# Shaping a minibinder against an iron-molybdenum cofactor biosynthesis domain

The target, a dinitrogenase iron-molybdenum cofactor biosynthesis domain-containing protein from the TACK group: MGVTVRVAIPTKVPGGLRGEVDEVFSRAPVFTIVDMNDDEPGKVTIIENAAASFSHGAGPVSVKILSDNHVELLLAPEIGVGTSTLLEELGIRYVKVEEGAKVSKLLRELK

The starting binder, 74 residues long: SIFEFFRREARSARTEKARKAAERFLPLLDLFERILERRERRGARGSARERELELIARHPEDFEGLFRSFREAQ

This is the structural model for those sequences.
Amino acid sequence: MGVTVRVAIPTKVPGGLRGEVDEVFSRAPVFTIVDMNDDEPGKVTIIENAAASFSHGAGPVSVKILSDNHVELLLAPEIGVGTSTLLEELGIRYVKVEEGAKVSKLLRELK
Amino acid sequence: SIFEFFRREARSARTEKARKAAERFLPLLDLFERILERRERRGARGSARERELELIARHPEDFEGLFRSFREAQ
Repeated sequence: MGVTVRVAIPTKVPGGLRGEVDEVFSRAPVFTIVDMNDDEPGKVTIIENAAASFSHGAGPVSVKILSDNHVELLLAPEIGVGTSTLLEELGIRYVKVEEGAKVSKLLRELK
Repeated sequence: SIFEFFRREARSARTEKARKAAERFLPLLDLFERILERRERRGARGSARERELELIARHPEDFEGLFRSFREAQ
């Protein structure tokens, strides 16, 4: 039985496997959440990022959204030190990817 | 504790503006309490108060923003 990893990607609307990585993690309109079984994508869930419009606290609340959804790995463009520190505190790994990259392509590259 | 103080202040919101601010503020408190719990499971040292202060010192901008947002809504 392979290892299951729950991955989150900040994506432009409408999101999903065909979606593209958004420019800013905490301001992305949605998170595409994918359950990876080894190198194969399984269940795909798209959730709204309610924090995207906050004047304060968008970073921490975005991290809380990932934690509430049991995300283990974030694929996102560059994130701030404060966000990176919070992810570490919560045991969520982070891998930098390029803005605009297609989600399905990124997931194929996770080998 | 510091987090209990903030939670108590949020629960005592009496205006619509303060109540709405509390709705945004409380999730941030939940996040930081979760971090404290994880640190405790990993063997964090010190009293509960010392662990709270250490977390605040590590995340100063987050706590300043948290407190500022709440204070502005009072």

The site spans two helical stretches of the target. One carries Pro60, Val61, Lys64, Ser67 and Asp68, and the other Gly82, Thr85, Leu86, Glu89 and Leu90. A loop bearing Phe54, His56 and Gly57 lies alongside. The binder starts with its second helix laid across this surface.

All structures and binding outcomes here come from computational prediction, not from measurement. Each candidate makes one change to the template, the best design so far, and is compared with it.

## Helix 2 against the target's helices

The first candidate is Leu31→Gly in binder helix 2, where the leucine rests against the target's Pro60, Lys64 and Leu90. Predicted affinity decreases sharply, and no reliable bound arrangement emerges. Glycine probably leaves a cavity where the leucine bridged the two target helices, and its flexibility may also weaken the binder's helix.

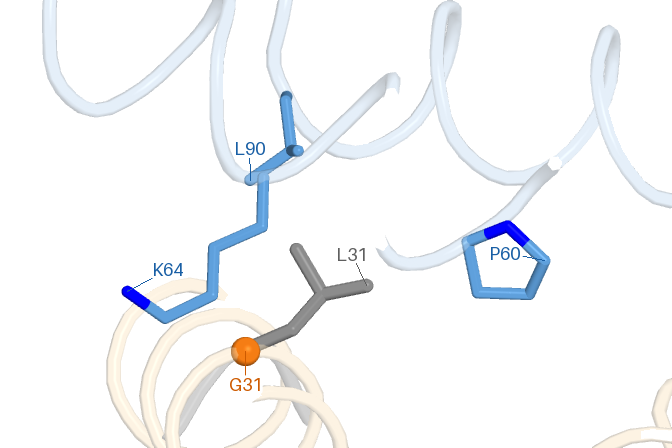
Leu31→Gly, with the old side chain in gray, the new residue in orange, and the target's Pro60, Lys64 and Leu90 in blue. Each close-up shows one of several predicted models, with close polar atoms joined by dashes; a bond that most other predictions lack is treated as absent in the text.

Farther along the helix comes Arg38→Met. The arginine lies against target Leu90 and hydrogen-bonds to the backbone of Glu89 and Leu90. Predicted binding is about the same, so the template stays. Methionine keeps the Leu90 contact without the hydrogen bonds, while binder Leu66 gains a contact with target His56 and binder Leu28 loses one with Val61. The hydrogen bonds seem dispensable, at least with this replacement.

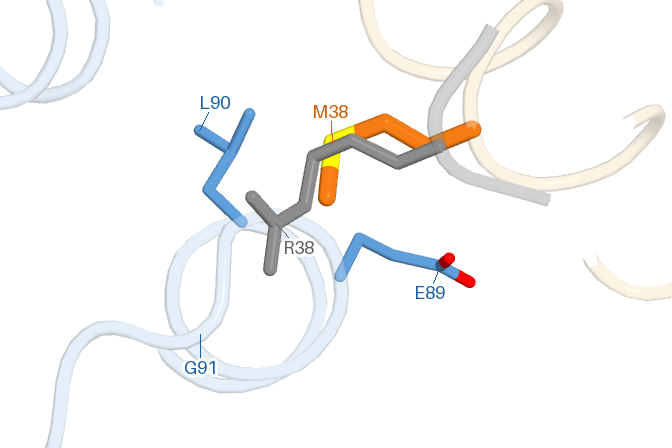
Arg38→Met beside target Glu89, Leu90 and Gly91.

## Helix 3 and the loop that follows it

His59→Tyr alters a binder loop residue that touches the target's Thr85 and Leu86. The result is a large predicted gain, and this candidate becomes the template. Tyrosine lies against Gly82 and Leu86 and hydrogen-bonds to the Gly82 backbone. Other contacts shift too: binder Asp62 hydrogen-bonds to the backbone of target Gly57, and binder Leu31 reaches Leu86 as Phe32 leaves it. The larger ring probably fits well over Gly82, which has no side chain in the way.

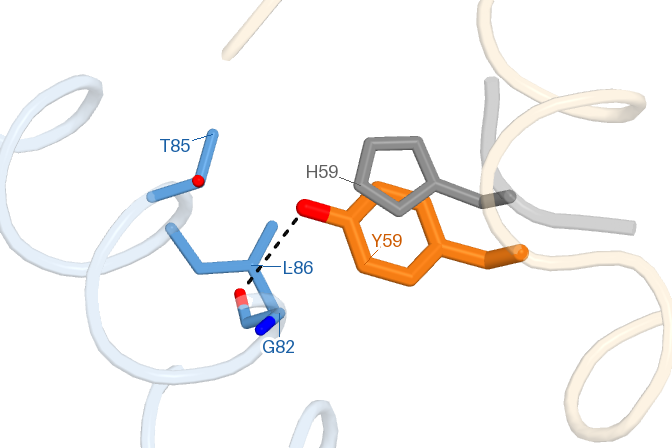
His59→Tyr near target Gly82, Thr85 and Leu86, with the old binder superimposed on the new pose.

Arg51→Asn falls in binder helix 3, at a residue with no lasting contact with the target. This change is predicted to boost binding greatly, and Asn51 joins Tyr59 in the template. Asparagine makes no lasting contact either, so the contacts do not explain the gain. One possibility is that removing a charge from this arginine-rich binder helps its fold settle.

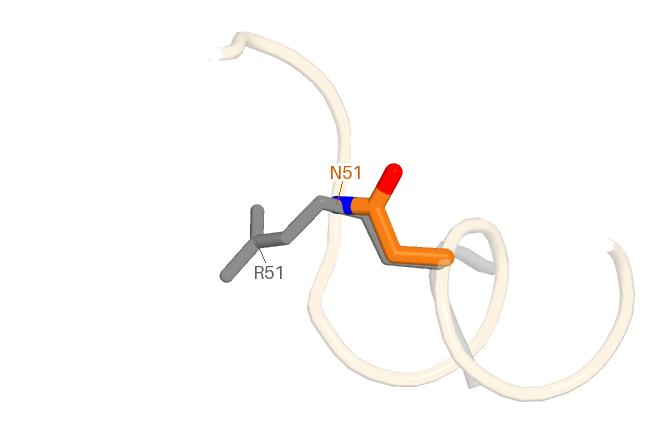
Arg51→Asn, with no target residue near enough to be drawn.

Tyr59→Phe removes the hydroxyl from the binder ring that covers target Gly82 and Leu86 and hydrogen-bonds to the Gly82 backbone. Predicted affinity hardly moves, and tyrosine is retained. Phenylalanine keeps the ring contacts and adds target Pro60, although the hydrogen bond goes, as does a salt bridge from binder Asp30 to target Lys64. The ring therefore appears to matter more than the hydroxyl.

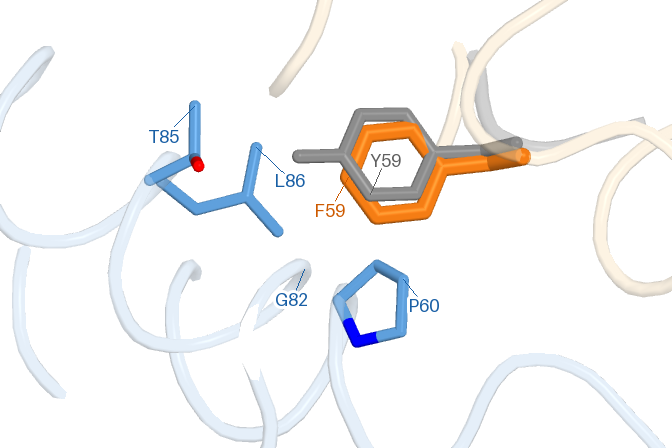
Tyr59→Phe among target Pro60, Gly82, Thr85 and Leu86.

## Around the target's Glu89 and His56

In binder helix 2, Ile35→Gly replaces a side chain nestled against target Glu89 and Leu90. The change is computed to be strongly unfavorable, and the binder finds no dependable position on the target. As at position 31, one turn away, the likely costs are lost nonpolar packing and a less stable helix.

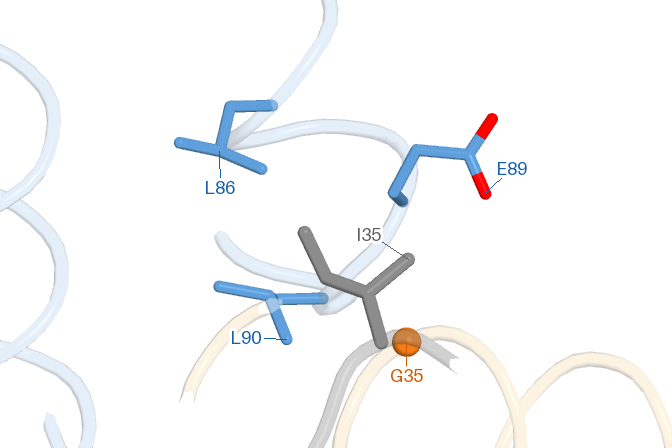
Ile35→Gly facing target Leu86, Glu89 and Leu90.

Gly65→Arg puts a long, positive side chain in binder helix 4, where the glycine only grazes target His56. Predicted affinity decreases, and glycine stays. The arginine does lie against His56, so an added contact is not necessarily a useful one. Confining a flexible, charged side chain here may cost more than the contact returns.

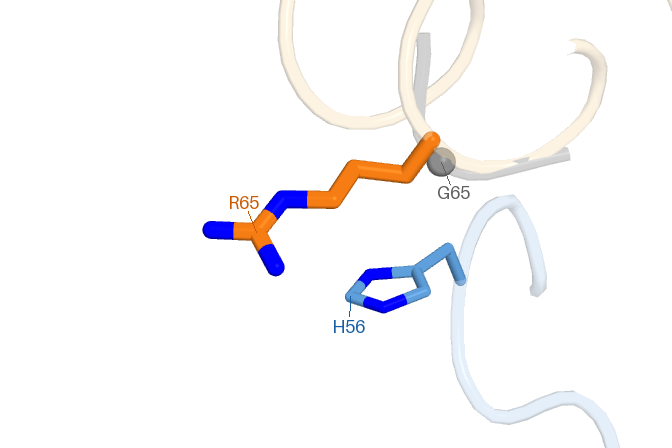
Gly65→Arg next to target His56.

Ile35→Leu exchanges the binder residue on target Glu89 and Leu90 for its isomer. A large predicted loss follows. Leucine keeps those contacts and adds Leu86, but binder Leu31 no longer touches Leu90, and binder Arg42 loses its salt bridge to Glu89. Isoleucine branches next to the backbone and leucine one carbon farther out, a difference that may be enough to displace neighbors in a tight fit.

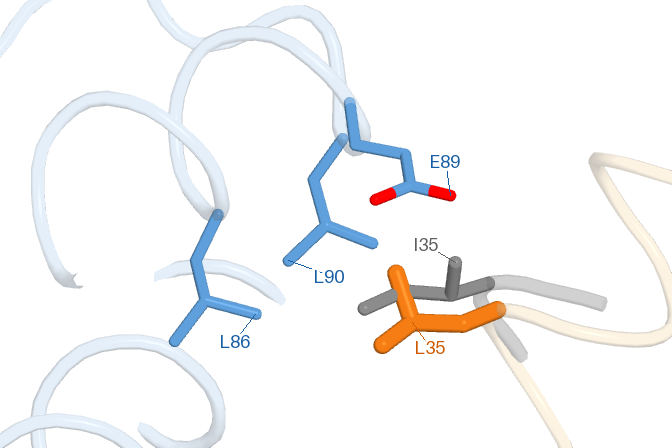
Ile35→Leu against target Leu86, Glu89 and Leu90.

## The target's Gly82–Glu89 stretch

Tyr59→Arg places a charged chain where the binder's ring meets target Gly82 and Leu86. It is predicted to diminish binding severely. Arginine touches only Leu86, and both the hydrogen bond from binder Asp62 to target Gly57 and the salt bridge from Asp30 to target Lys64 disappear. A flexible cation seems a poor substitute for a broad ring on this largely nonpolar patch.

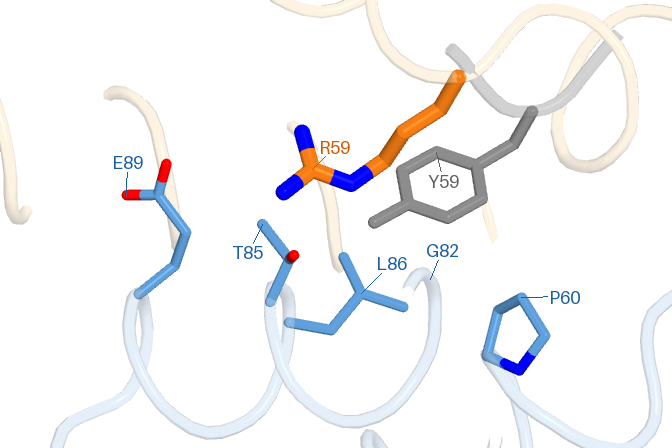
Tyr59→Arg with target Pro60, Gly82, Thr85, Leu86 and Glu89.

Tyr59→His puts the starting residue back in place of that same ring, now with Asn51 present in the binder. This is computed to be unfavorable, and Tyr59 remains. Histidine touches target Gly82 and Leu86 but makes no hydrogen bond to Gly82, and the salt bridges of binder Asp30 and Arg42 lapse. Since phenylalanine manages without that hydrogen bond, histidine's smaller, more polar ring is the likelier cause.

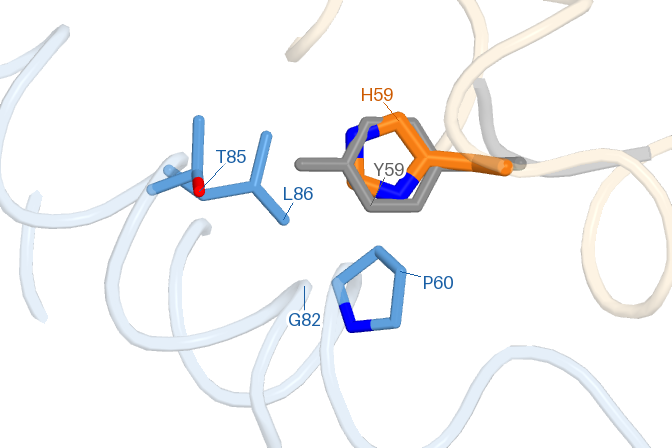
Tyr59→His with target Pro60, Gly82, Thr85 and Leu86.

Next door, Arg58→Thr shortens a residue of binder helix 3 that just brushes target Thr85. There is no appreciable predicted gain or loss, and the template is unchanged. Threonine has no persistent target contact. Binder Ile35 also slips off target Leu90, and Asp30 loses its bridge to target Lys64. The arginine apparently contributes little in this template.

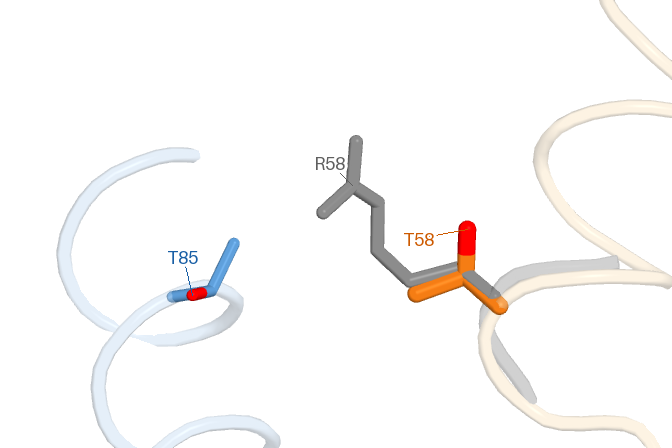
Arg58→Thr near target Thr85.

Arg39→Pro changes a residue of binder helix 2 that forms a salt bridge with target Glu89. Predicted affinity decreases steeply. Proline makes no lasting target contact, and the neighboring binder arginines rearrange: Arg42 lets go of Glu89, Arg41 pairs with it, and Arg38 leans against it. Proline lacks the backbone NH that a helix needs, so distortion is a plausible cause, though this candidate cannot separate it from the lost charge.

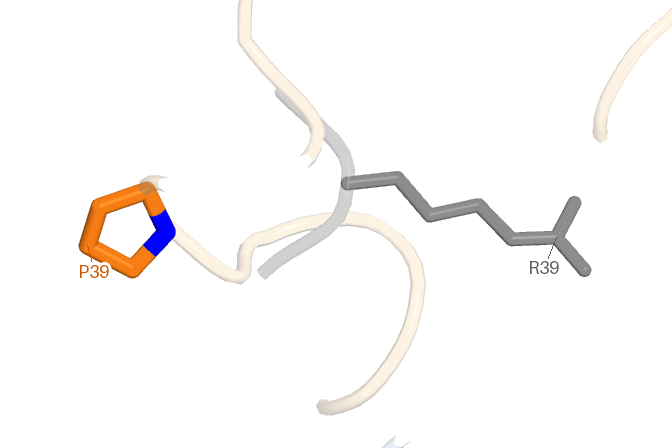
Arg39→Pro, with the old binder superimposed on the new pose and no target residue close enough to be drawn.

## Along helix 2 and across to the Phe54–His56 loop

Pro27→Leu sits early in binder helix 2, where the proline touches target Val61 and Lys64. Predicted affinity increases, and Leu27 is carried forward into the template. Leucine touches the same residues, and the gain comes despite losing the bridge from binder Asp30 to target Lys64. It may cover Val61 and the hydrocarbon stem of Lys64 more fully, while also suiting a helix better than proline does.

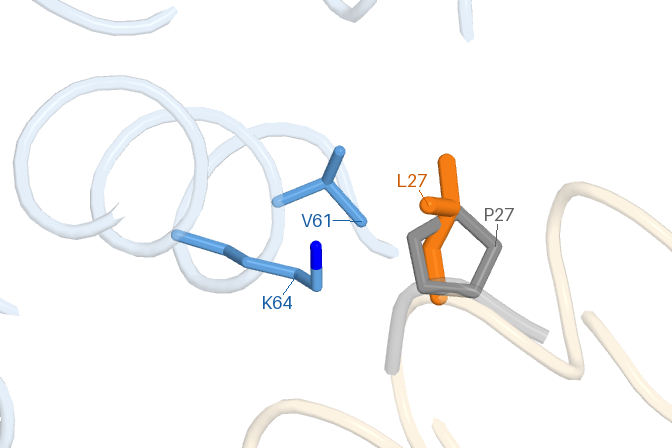
Pro27→Leu against target Val61 and Lys64.

One turn earlier, Arg24→Lys replaces the binder residue lying on target Phe54. Predicted binding holds level, so arginine stays. Lysine also rests on the ring, which suggests that arginine's guanidinium group is not specifically required.

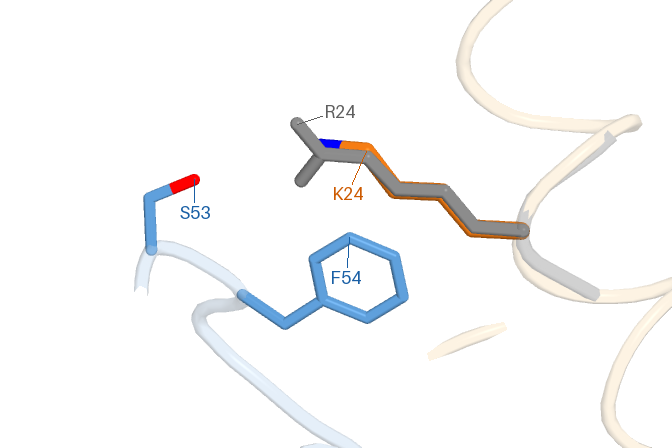
Arg24→Lys beside target Ser53 and Phe54.

Arg24→Glu reverses the charge at the same contact with target Phe54. The computed outcome is again essentially neutral, and the template stands. Glutamate touches Phe54, and binder Leu27 now reaches it too. Attraction between a positive charge and the aromatic ring thus seems unnecessary here.

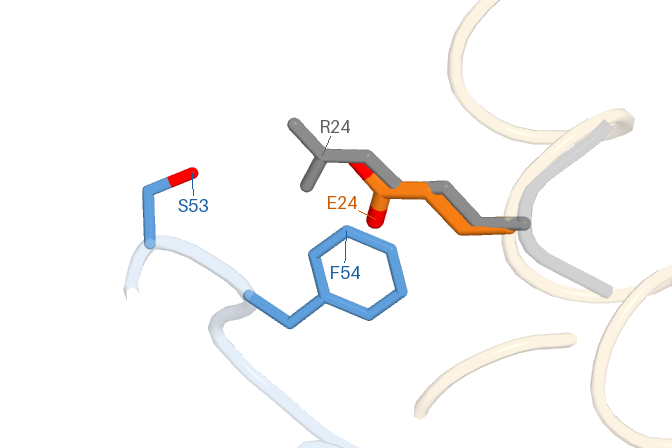
Arg24→Glu beside target Ser53 and Phe54.

Ile35→His offers a polar ring in place of the binder side chain that meets target Glu89 and Leu90. The predicted loss is large, and no trustworthy complex is obtained. A flat imidazole probably matches neither the shape nor the nonpolar character of the space that isoleucine fills.

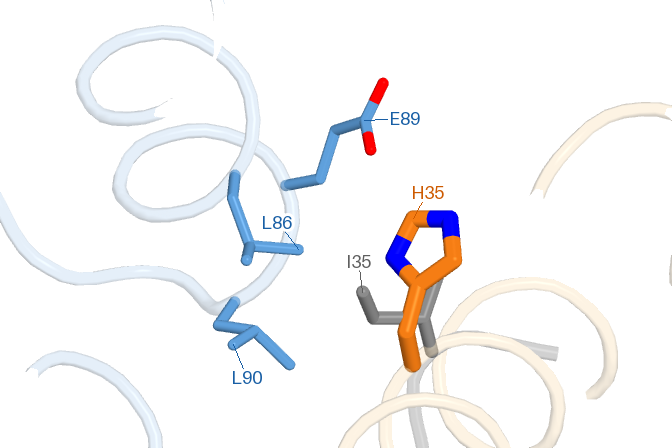
Ile35→His facing target Leu86, Glu89 and Leu90.

Arg24→Met sets an uncharged chain where the binder's arginine meets target Phe54. It is predicted to diminish binding and is not kept. Methionine still touches Phe54, so the contacts offer no explanation. Because arginine, lysine and glutamate all fare alike, the position may be partly exposed to water and prefer a charged tip of either sign.

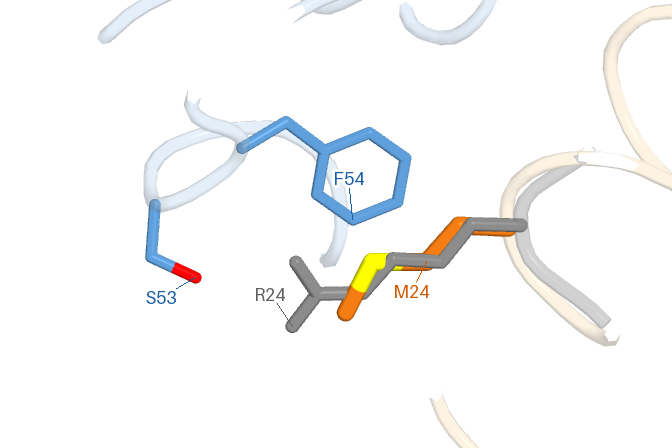
Arg24→Met beside target Ser53 and Phe54.

Ile35→Arg brings a positive charge to the binder position that presses on target Glu89 and Leu90. The change is computed to be highly unfavorable, with no well-defined binding mode. Although an acid is nearby, arginine is probably too long and polar for this space. Together with glycine, leucine and histidine, it points to a need for isoleucine's particular shape.

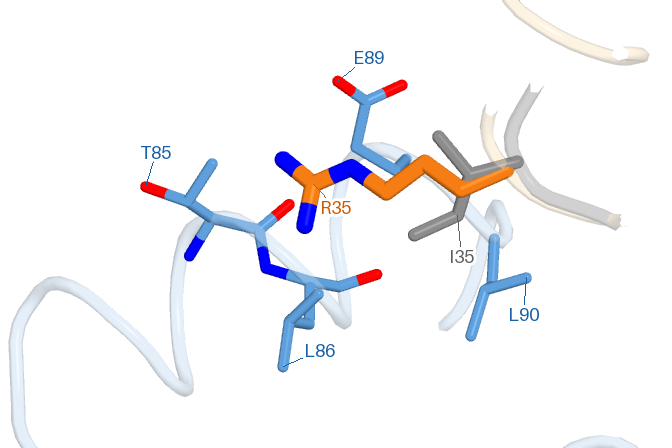
Ile35→Arg with target Thr85, Leu86, Glu89 and Leu90, the variant superimposed on the earlier design's pose.

Gly65→Glu adds a negative side chain where the binder's glycine skims target His56. The outcome is a predicted loss, and glycine is retained. Glutamate lies against His56 just as arginine does. Since opposite charges both fare worse, the likely difficulty is fitting a long polar side chain here at all.

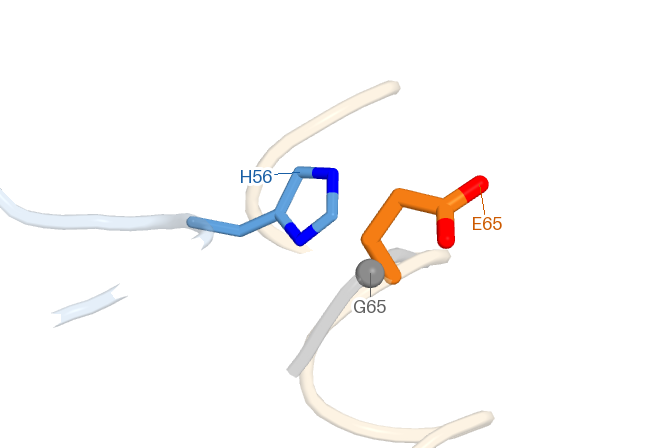
Gly65→Glu next to target His56.

## The whole interface

The best design combines His59→Tyr, Arg51→Asn and Pro27→Leu. Its predicted binding is far stronger than that of the starting binder, and its modelled interface is well defined.

Its sequence: SIFEFFRREARSARTEKARKAAERFLLLLDLFERILERRERRGARGSARENELELIARYPEDFEGLFRSFREAQ

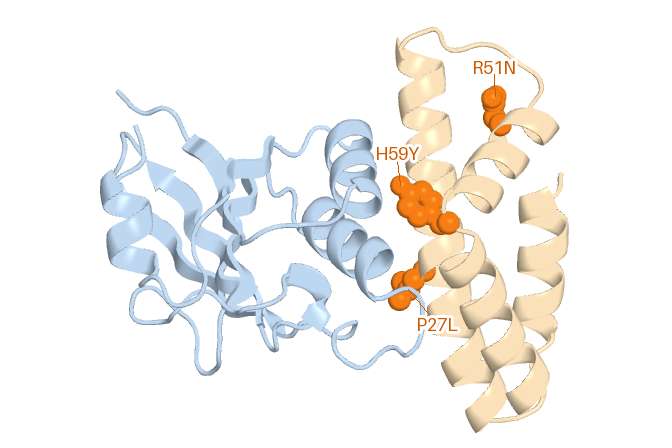
The final complex, with the target in pale blue, the binder in pale orange, and the side chains that differ from the start as orange spheres.

The predictions favor a closely fitted nonpolar center. Binder Leu31 spans the target's Pro60, Lys64, Leu86 and Leu90, and Ile35 sits on Glu89 and Leu90. Glycine is costly at both positions, and at 35 even leucine is a poor substitute. On either side, the predictions prefer a large aromatic ring at binder position 59, tyrosine or phenylalanine, over target Gly82 and Leu86, and leucine rather than proline at 27, against target Val61 and Lys64.

Polar contacts surround this center in the model. Binder Arg34 engages target Ser67 and Asp68, binder Asp62 bonds to the Gly57 backbone, and binder Arg39, Arg42 and Arg58 pair with target Glu89. Their individual worth is mostly untested, and positions 38 and 58 accept methionine and threonine, respectively.

At the edges, the predictions favor a charged residue of either sign at binder position 24 and glycine at 65. Away from the target they prefer asparagine to arginine at 51, for reasons the contacts do not reveal. They disfavor proline at 39, arginine or histidine at 35 and 59, methionine at 24, and long charged side chains at 65 against the target's His56.